# Editing a minibinder against a Chitinophagaceae sigma-70 region 4 protein

The target is an RNA polymerase sigma factor 70 region 4 type 2 domain-containing protein from Chitinophagaceae.

Target sequence: MNTPWKNIAEGQRDAYSKVYLLLYTRFYNYGLKFTPDETVVEDAIQEVLLSIWVDRRQLTGIANPEAYFFSSFRNNLFRKLKALSKQLPAEMIEPEPEFARDAILIDQEIHHELRARLQKALDSLTARQREAIFLRFYEGLSYEDVAEALGITTKATYKIVARALLELKGNMSLPLTVLLALLRHAH

Starting binder: DLTYEEAYKKLKKLAKKNKDAKVYYKFIFGDEDIDSLSYDEAYKKLKDYAKNPIHWRMLKRFIKKNQ

Predicted complex (target, then binder):
Amino acid sequence: MNTPWKNIAEGQRDAYSKVYLLLYTRFYNYGLKFTPDETVVEDAIQEVLLSIWVDRRQLTGIANPEAYFFSSFRNNLFRKLKALSKQLPAEMIEPEPEFARDAILIDQEIHHELRARLQKALDSLTARQREAIFLRFYEGLSYEDVAEALGITTKATYKIVARALLELKGNMSLPLTVLLALLRHAH
Amino acid sequence: DLTYEEAYKKLKKLAKKNKDAKVYYKFIFGDEDIDSLSYDEAYKKLKDYAKNPIHWRMLKRFIKKNQ
Repeated sequence: MNTPWKNIAEGQRDAYSKVYLLLYTRFYNYGLKFTPDETVVEDAIQEVLLSIWVDRRQLTGIANPEAYFFSSFRNNLFRKLKALSKQLPAEMIEPEPEFARDAILIDQEIHHELRARLQKALDSLTARQREAIFLRFYEGLSYEDVAEALGITTKATYKIVARALLELKGNMSLPLTVLLALLRHAH
Repeated sequence: DLTYEEAYKKLKKLAKKNKDAKVYYKFIFGDEDIDSLSYDEAYKKLKDYAKNPIHWRMLKRFIKKNQ
């Protein structure tokens, strides 16, 4: 367990405040990939962040708290979105929440032509592939942590990411090392 | 739309009957008895906490949702 999470478990308010602001920003950005509804996203964030403090003594039993709370946030958000969908007339009910096709944005510092090509290649991925790429390369989660966040096996995560990278490499006609460097400019 | 005074009074009232509100109150104002803090002390603590606009917005949302 890394130092900020241990300090939270011990009741250190300043450690929680720092993690709160960091996770708020990450969850807000991640949640907007599934819905434009900022109110629902912030409701999910609030519930997860409050639970970190309320149940802080149980943090020592969590091997990967960051991945655990990404999963917790994702599950909370999806539950809220499904509940809202059931309040709509049947003809307006939307599909299950998915990581949006054009949700990943590339930094403006990337040359316009290259940025446009990468954006188009990302848009061609499946929703699951885009989400895995985002969590792995922008959020920097390990393969094991991405697997936990998505609720799948590590082996399945390797396959999803490998297929996504292969498709991007093919569409971009770039060496893998260059592609990986470009993905660091995603958000 | 909530002032700091209104937010303090509402959160204090919620903290007497709502477990999560009590945790939130104690996080902002300390572990002391809810009724032991003077208004001026409470105002200073809330203002310091809410100087980050994310904290202020989320506190207001919590209060509104739980009324």

All structures and effects described here come from computer prediction, and none is measured.

## 1. I54→R and R61→Q

In the binder's fourth helix, I54 rests against target L21 and Y24, while R61 pairs with target E42 and D43 and hydrogen-bonds to the T39 backbone. Editing both yields a binder predicted to grip far less firmly than its parent, the best design so far. No reliable binding mode emerges. Putting charge on a hydrophobic patch and removing salt bridges could each be responsible.

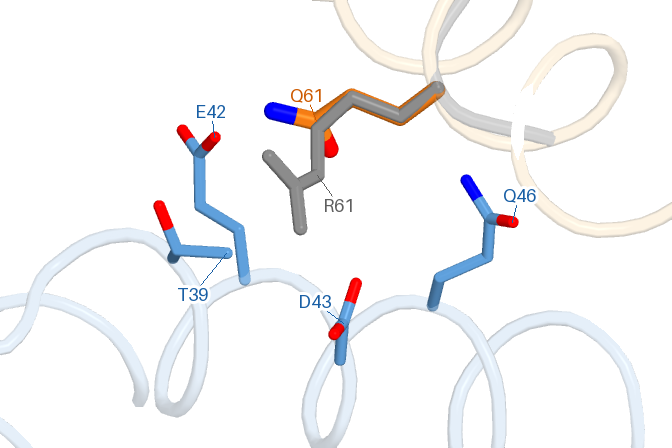
R61→Q, laid onto the parent's pose near target T39, E42, D43 and Q46, with the old side chain gray, the new one orange and target residues blue. Only one of the repeated predictions is pictured each time, with dashes for its possible hydrogen bonds; the discussion ignores those that don't recur across predictions.

## 2. M58→F

Binder M58, in helix 4, nestles among target Y24, E42, I45 and Q46. With phenylalanine, predicted binding is much lower, and the binder's placement becomes uncertain. A rigid ring probably cannot follow the contours that flexible methionine fits.

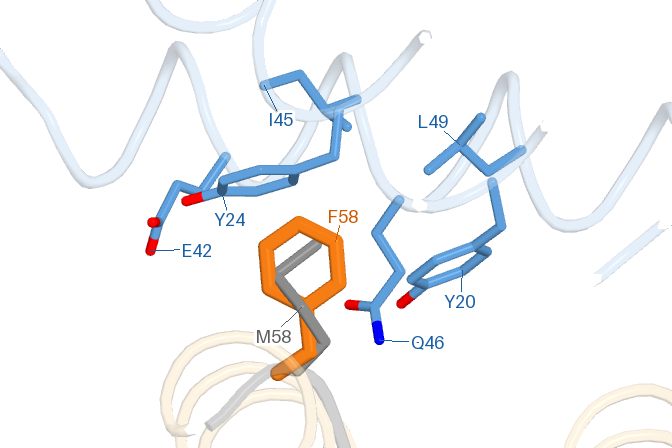
M58→F among target Y20, Y24, E42, I45, Q46 and L49.

## 3. N52→A

Binder N52 sits in a loop and only grazes target L21. The computed outcome against the parent is a loss, with no dependable pose. So slight a contact does not explain it, though asparagine may help shape the loop.

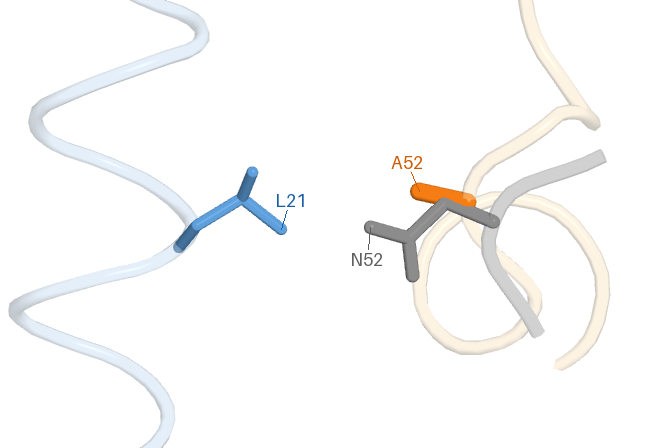
N52→A beside target L21.

## 4. D20→E and F27→M

In binder helix 2, D20 touches target L50, while F27 lies against target R13, Y16 and W53. The variant is expected to hold about as firmly as the parent, which stays in place. E20 still meets L50, and M27 keeps Y16, W53 and a backbone hydrogen bond to R13. Another large hydrophobic side chain seems acceptable at 27, at least alongside E20.

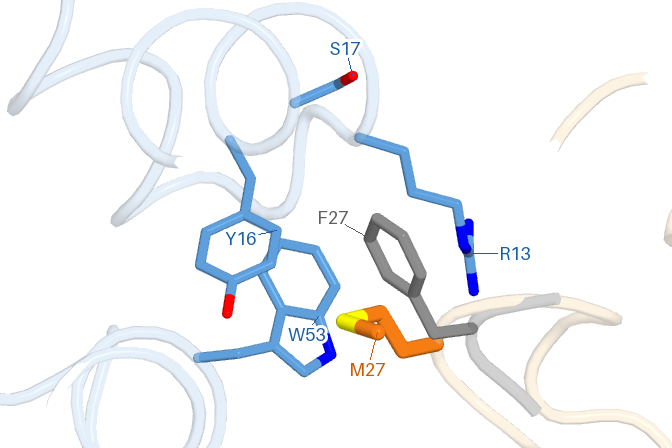
F27→M near target R13, Y16, S17 and W53.

## 5. I54→N

Binder I54, which covers target L21 and Y24, now changes alone. Modelled binding is far lower, and no trustworthy pose remains. Together with variant 1, this suggests the patch needs a nonpolar partner.

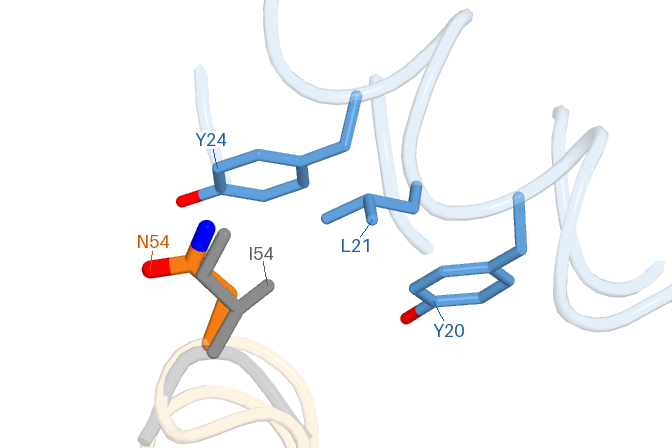
I54→N facing target Y20, L21 and Y24.

## 6. K26→R

Binder K26, in helix 2, just brushes target R13. Relative to the parent, arginine is a predicted loss. It makes no lasting target contact, perhaps because its positive charge is unwelcome near R13.

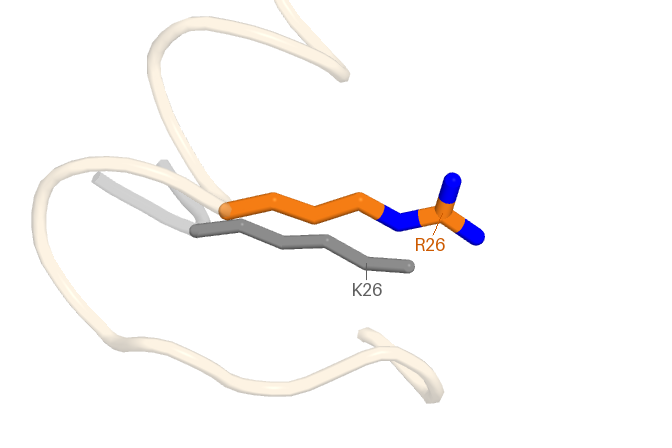
K26→R, with no target residue close enough to draw.

## 7. F27→Q and N52→M

Binder F27 contacts target R13, Y16 and W53, and binder N52 skims target L21. This pair yields a far weaker predicted grip and no well-defined complex. Polar glutamine likely suits the aromatic patch poorly, but replacing N52 is costly on its own in variant 3, so the blame cannot be assigned.

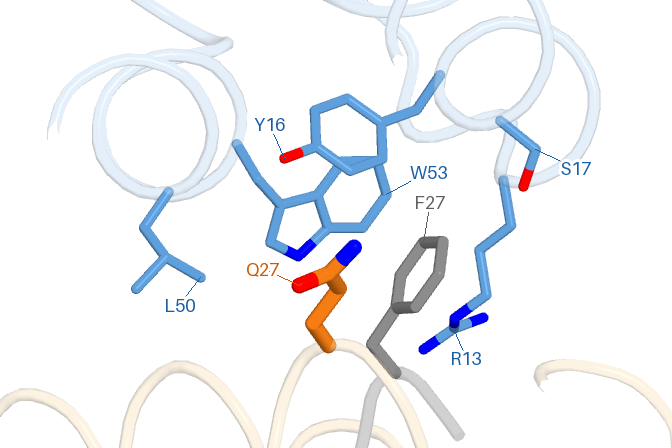
F27→Q near target R13, Y16, S17, L50 and W53.

## 8. H55→N

Binder H55, in helix 4, leans on target Y20 and L21. For asparagine, computed binding is lower. The smaller side chain hardly reaches either residue, which suggests the ring supplies useful surface.

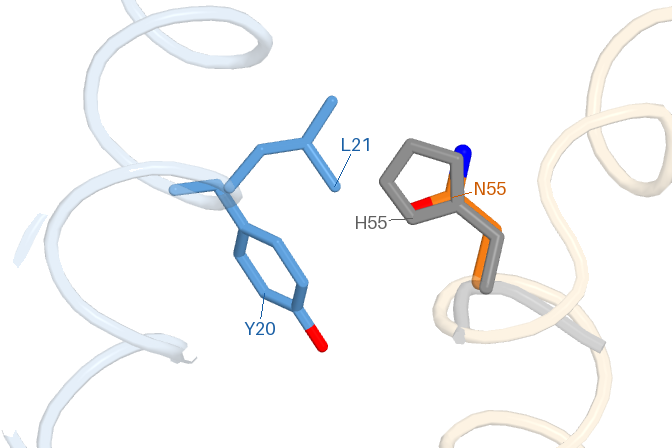
H55→N beside target Y20 and L21.

## 9. K26→E

This edit reverses the charge of binder K26, at the fringe of target R13. The predicted outcome is a gain, and the variant becomes the parent.

E26 hydrogen-bonds to target W53 and makes a backbone hydrogen bond with R13. Binder V23 also settles onto target L50 and W53, and binder Y24 hydrogen-bonds to target Q46. Relieving charge repulsion may let helix 2 seat better.

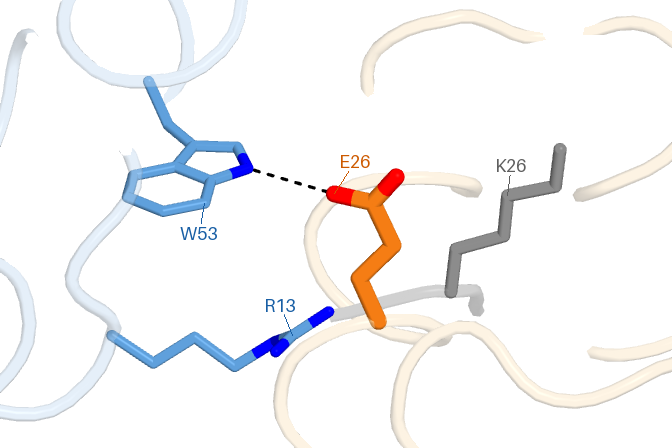
K26→E near target R13 and W53.

## 10. K19→L and V23→I

In helix 2, binder K19 lightly touches target V54, and binder V23 sits on target L50 and W53. The edited binder is predicted to grip much less firmly, with no convincing pose. Isoleucine might crowd a snug site, but neither edit is tested alone.

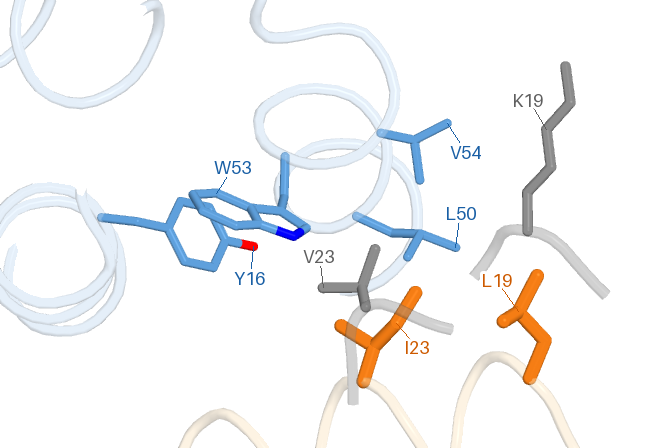
V23→I and K19→L near target Y16, L50, W53 and V54.

## 11. H55→Y

Binder H55 still lies against target Y20 and L21. With tyrosine, modelled binding is higher, so Y55 joins E26 in the parent.

Y55 keeps both contacts and adds a hydrogen bond to the target S17 backbone, while binder E26 now forms a salt bridge with target R13. Given asparagine's showing, this site appears to favor a ring with a long reach and a polar tip.

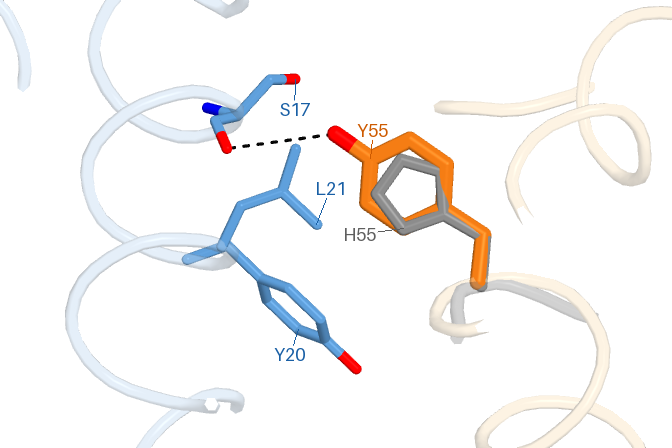
H55→Y near target S17, Y20 and L21.

## 12. E26→K

Lysine returns in place of binder E26, which pairs with target R13 and hydrogen-bonds to W53. The expected result is a loss against the parent. K26 has only a backbone hydrogen bond to R13. Binder K19 leaves target V54, and binder V23 shifts from target L50 and W53 to V54, so the acid seems to help position the helix.

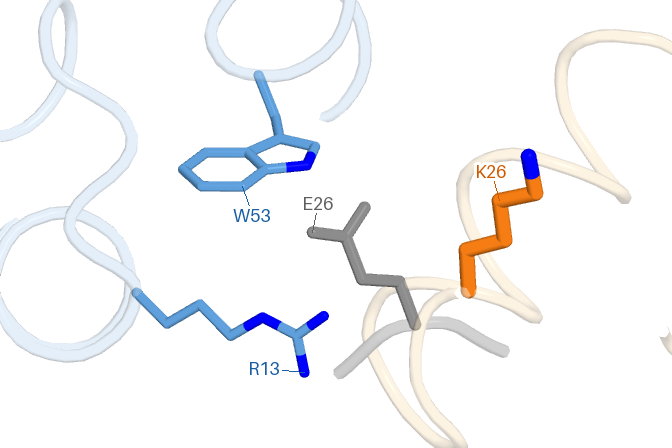
E26→K beside target R13 and W53.

## 13. D20→Y and R57→K

Binder D20 touches target L50, and binder R57, in helix 4, forms a salt bridge with target E42. These edits yield a firmer predicted grip, and both enter the parent.

Binder Y20 spans target L50 and V54. K57 keeps the salt bridge, lies against E42 and hydrogen-bonds to target Y24. Better hydrophobic coverage and a better-placed charge are both plausible, and their shares are unknown.

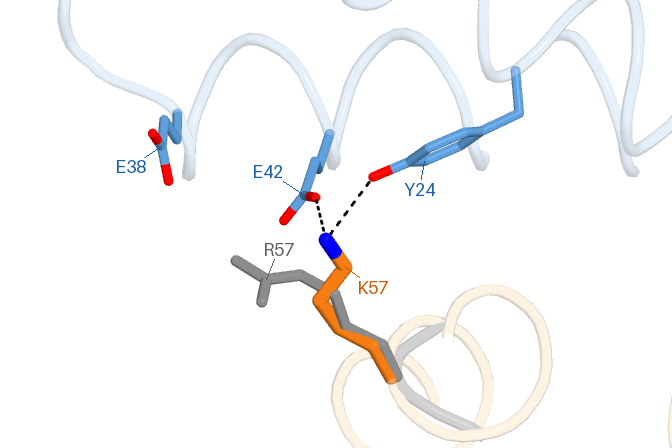
R57→K near target Y24, E38 and E42.

## 14. E26→K

The same reversal is made in the new parent, where binder E26 still engages target R13 and W53. Predicted binding is lower. K26 finds no stable partner, and binder K19 and V23 slip as in variant 12. The charge preference apparently persists in this background.

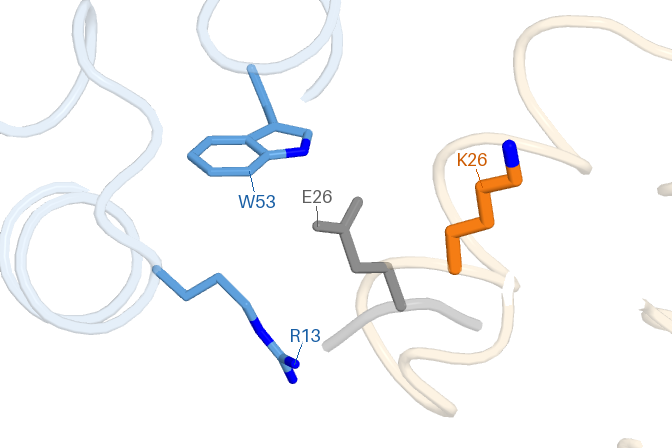
E26→K in the updated parent, near target R13 and W53.

## 15. Y24→F and E26→R

Binder Y24, in helix 2, hydrogen-bonds to target Y20 and Q46 and touches L50, while binder E26 holds target R13 and W53. The computed outcome is a large loss.

Lacking the hydroxyl, F24 loses both hydrogen bonds and only skims Q46. R26 keeps just a backbone hydrogen bond to R13, and binder V23 leaves L50 and W53. The drop exceeds that for E26→K, hinting that the hydroxyl matters, though arginine could account for the difference.

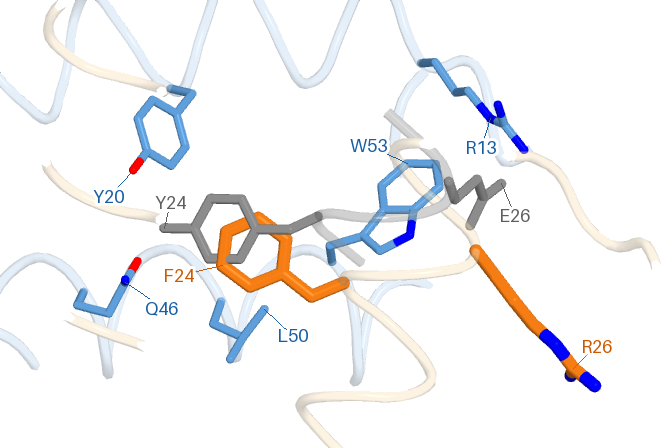
Y24→F and E26→R near target R13, Y20, Q46, L50 and W53.

## 16. Y20→L and E26→K

Binder Y20 covers target L50 and V54, and binder E26 is paired with target R13. This variant is predicted to hold less firmly than the parent. L20 scarcely reaches V54, K26 only brushes R13, and binder K19 and V23 lose their grip on the hydrophobic patch. Since E26→K alone also costs, leucine's own effect is unclear.

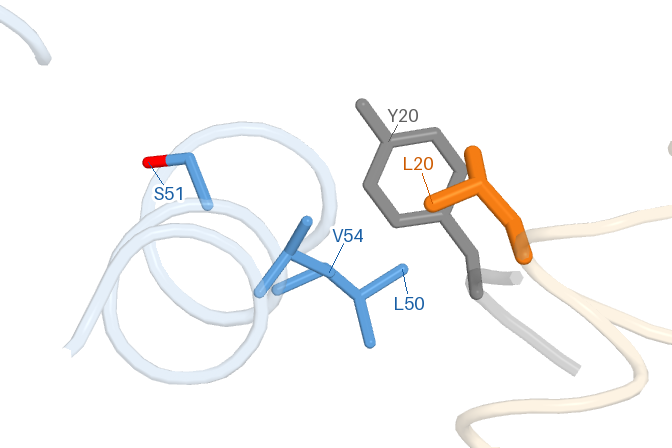
Y20→L near target L50, S51 and V54.

## What this target wants

The best design is variant 13, carrying D20→Y, K26→E, H55→Y and R57→K. It has a confidently modelled interface and is predicted to bind far better than the start.

Final binder: DLTYEEAYKKLKKLAKKNKYAKVYYEFIFGDEDIDSLSYDEAYKKLKDYAKNPIYWKMLKRFIKKNQ

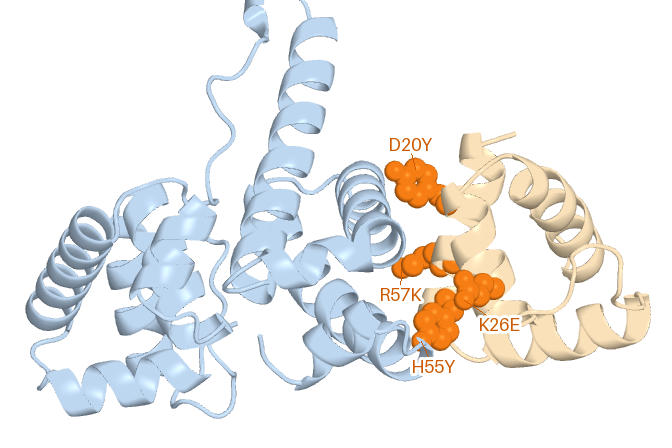
The final complex, with the target pale blue, the binder pale orange and side chains that differ from the start as orange spheres.

On binder helix 2, the predictions favor an acid at 26 facing target R13 and W53, and a large hydrophobic residue at 27 against target Y16 and W53. The best design covers target L50 and V54 with binder Y20 and V23, and binder Y24 supplies hydrogen bonds, though none of these three is tested alone.

On helix 4, they favor nonpolar I54, tyrosine at 55 and flexible M58 along the target surface running from S17 and L21 to I45 and Q46. Basic binder residues at 57, 61 and 65 complement target E42, D43 and E47.

They argue against positive charge at binder position 26, polar side chains at 54, a small one at 55, a rigid ring at 58, and replacing N52 just because it makes little contact.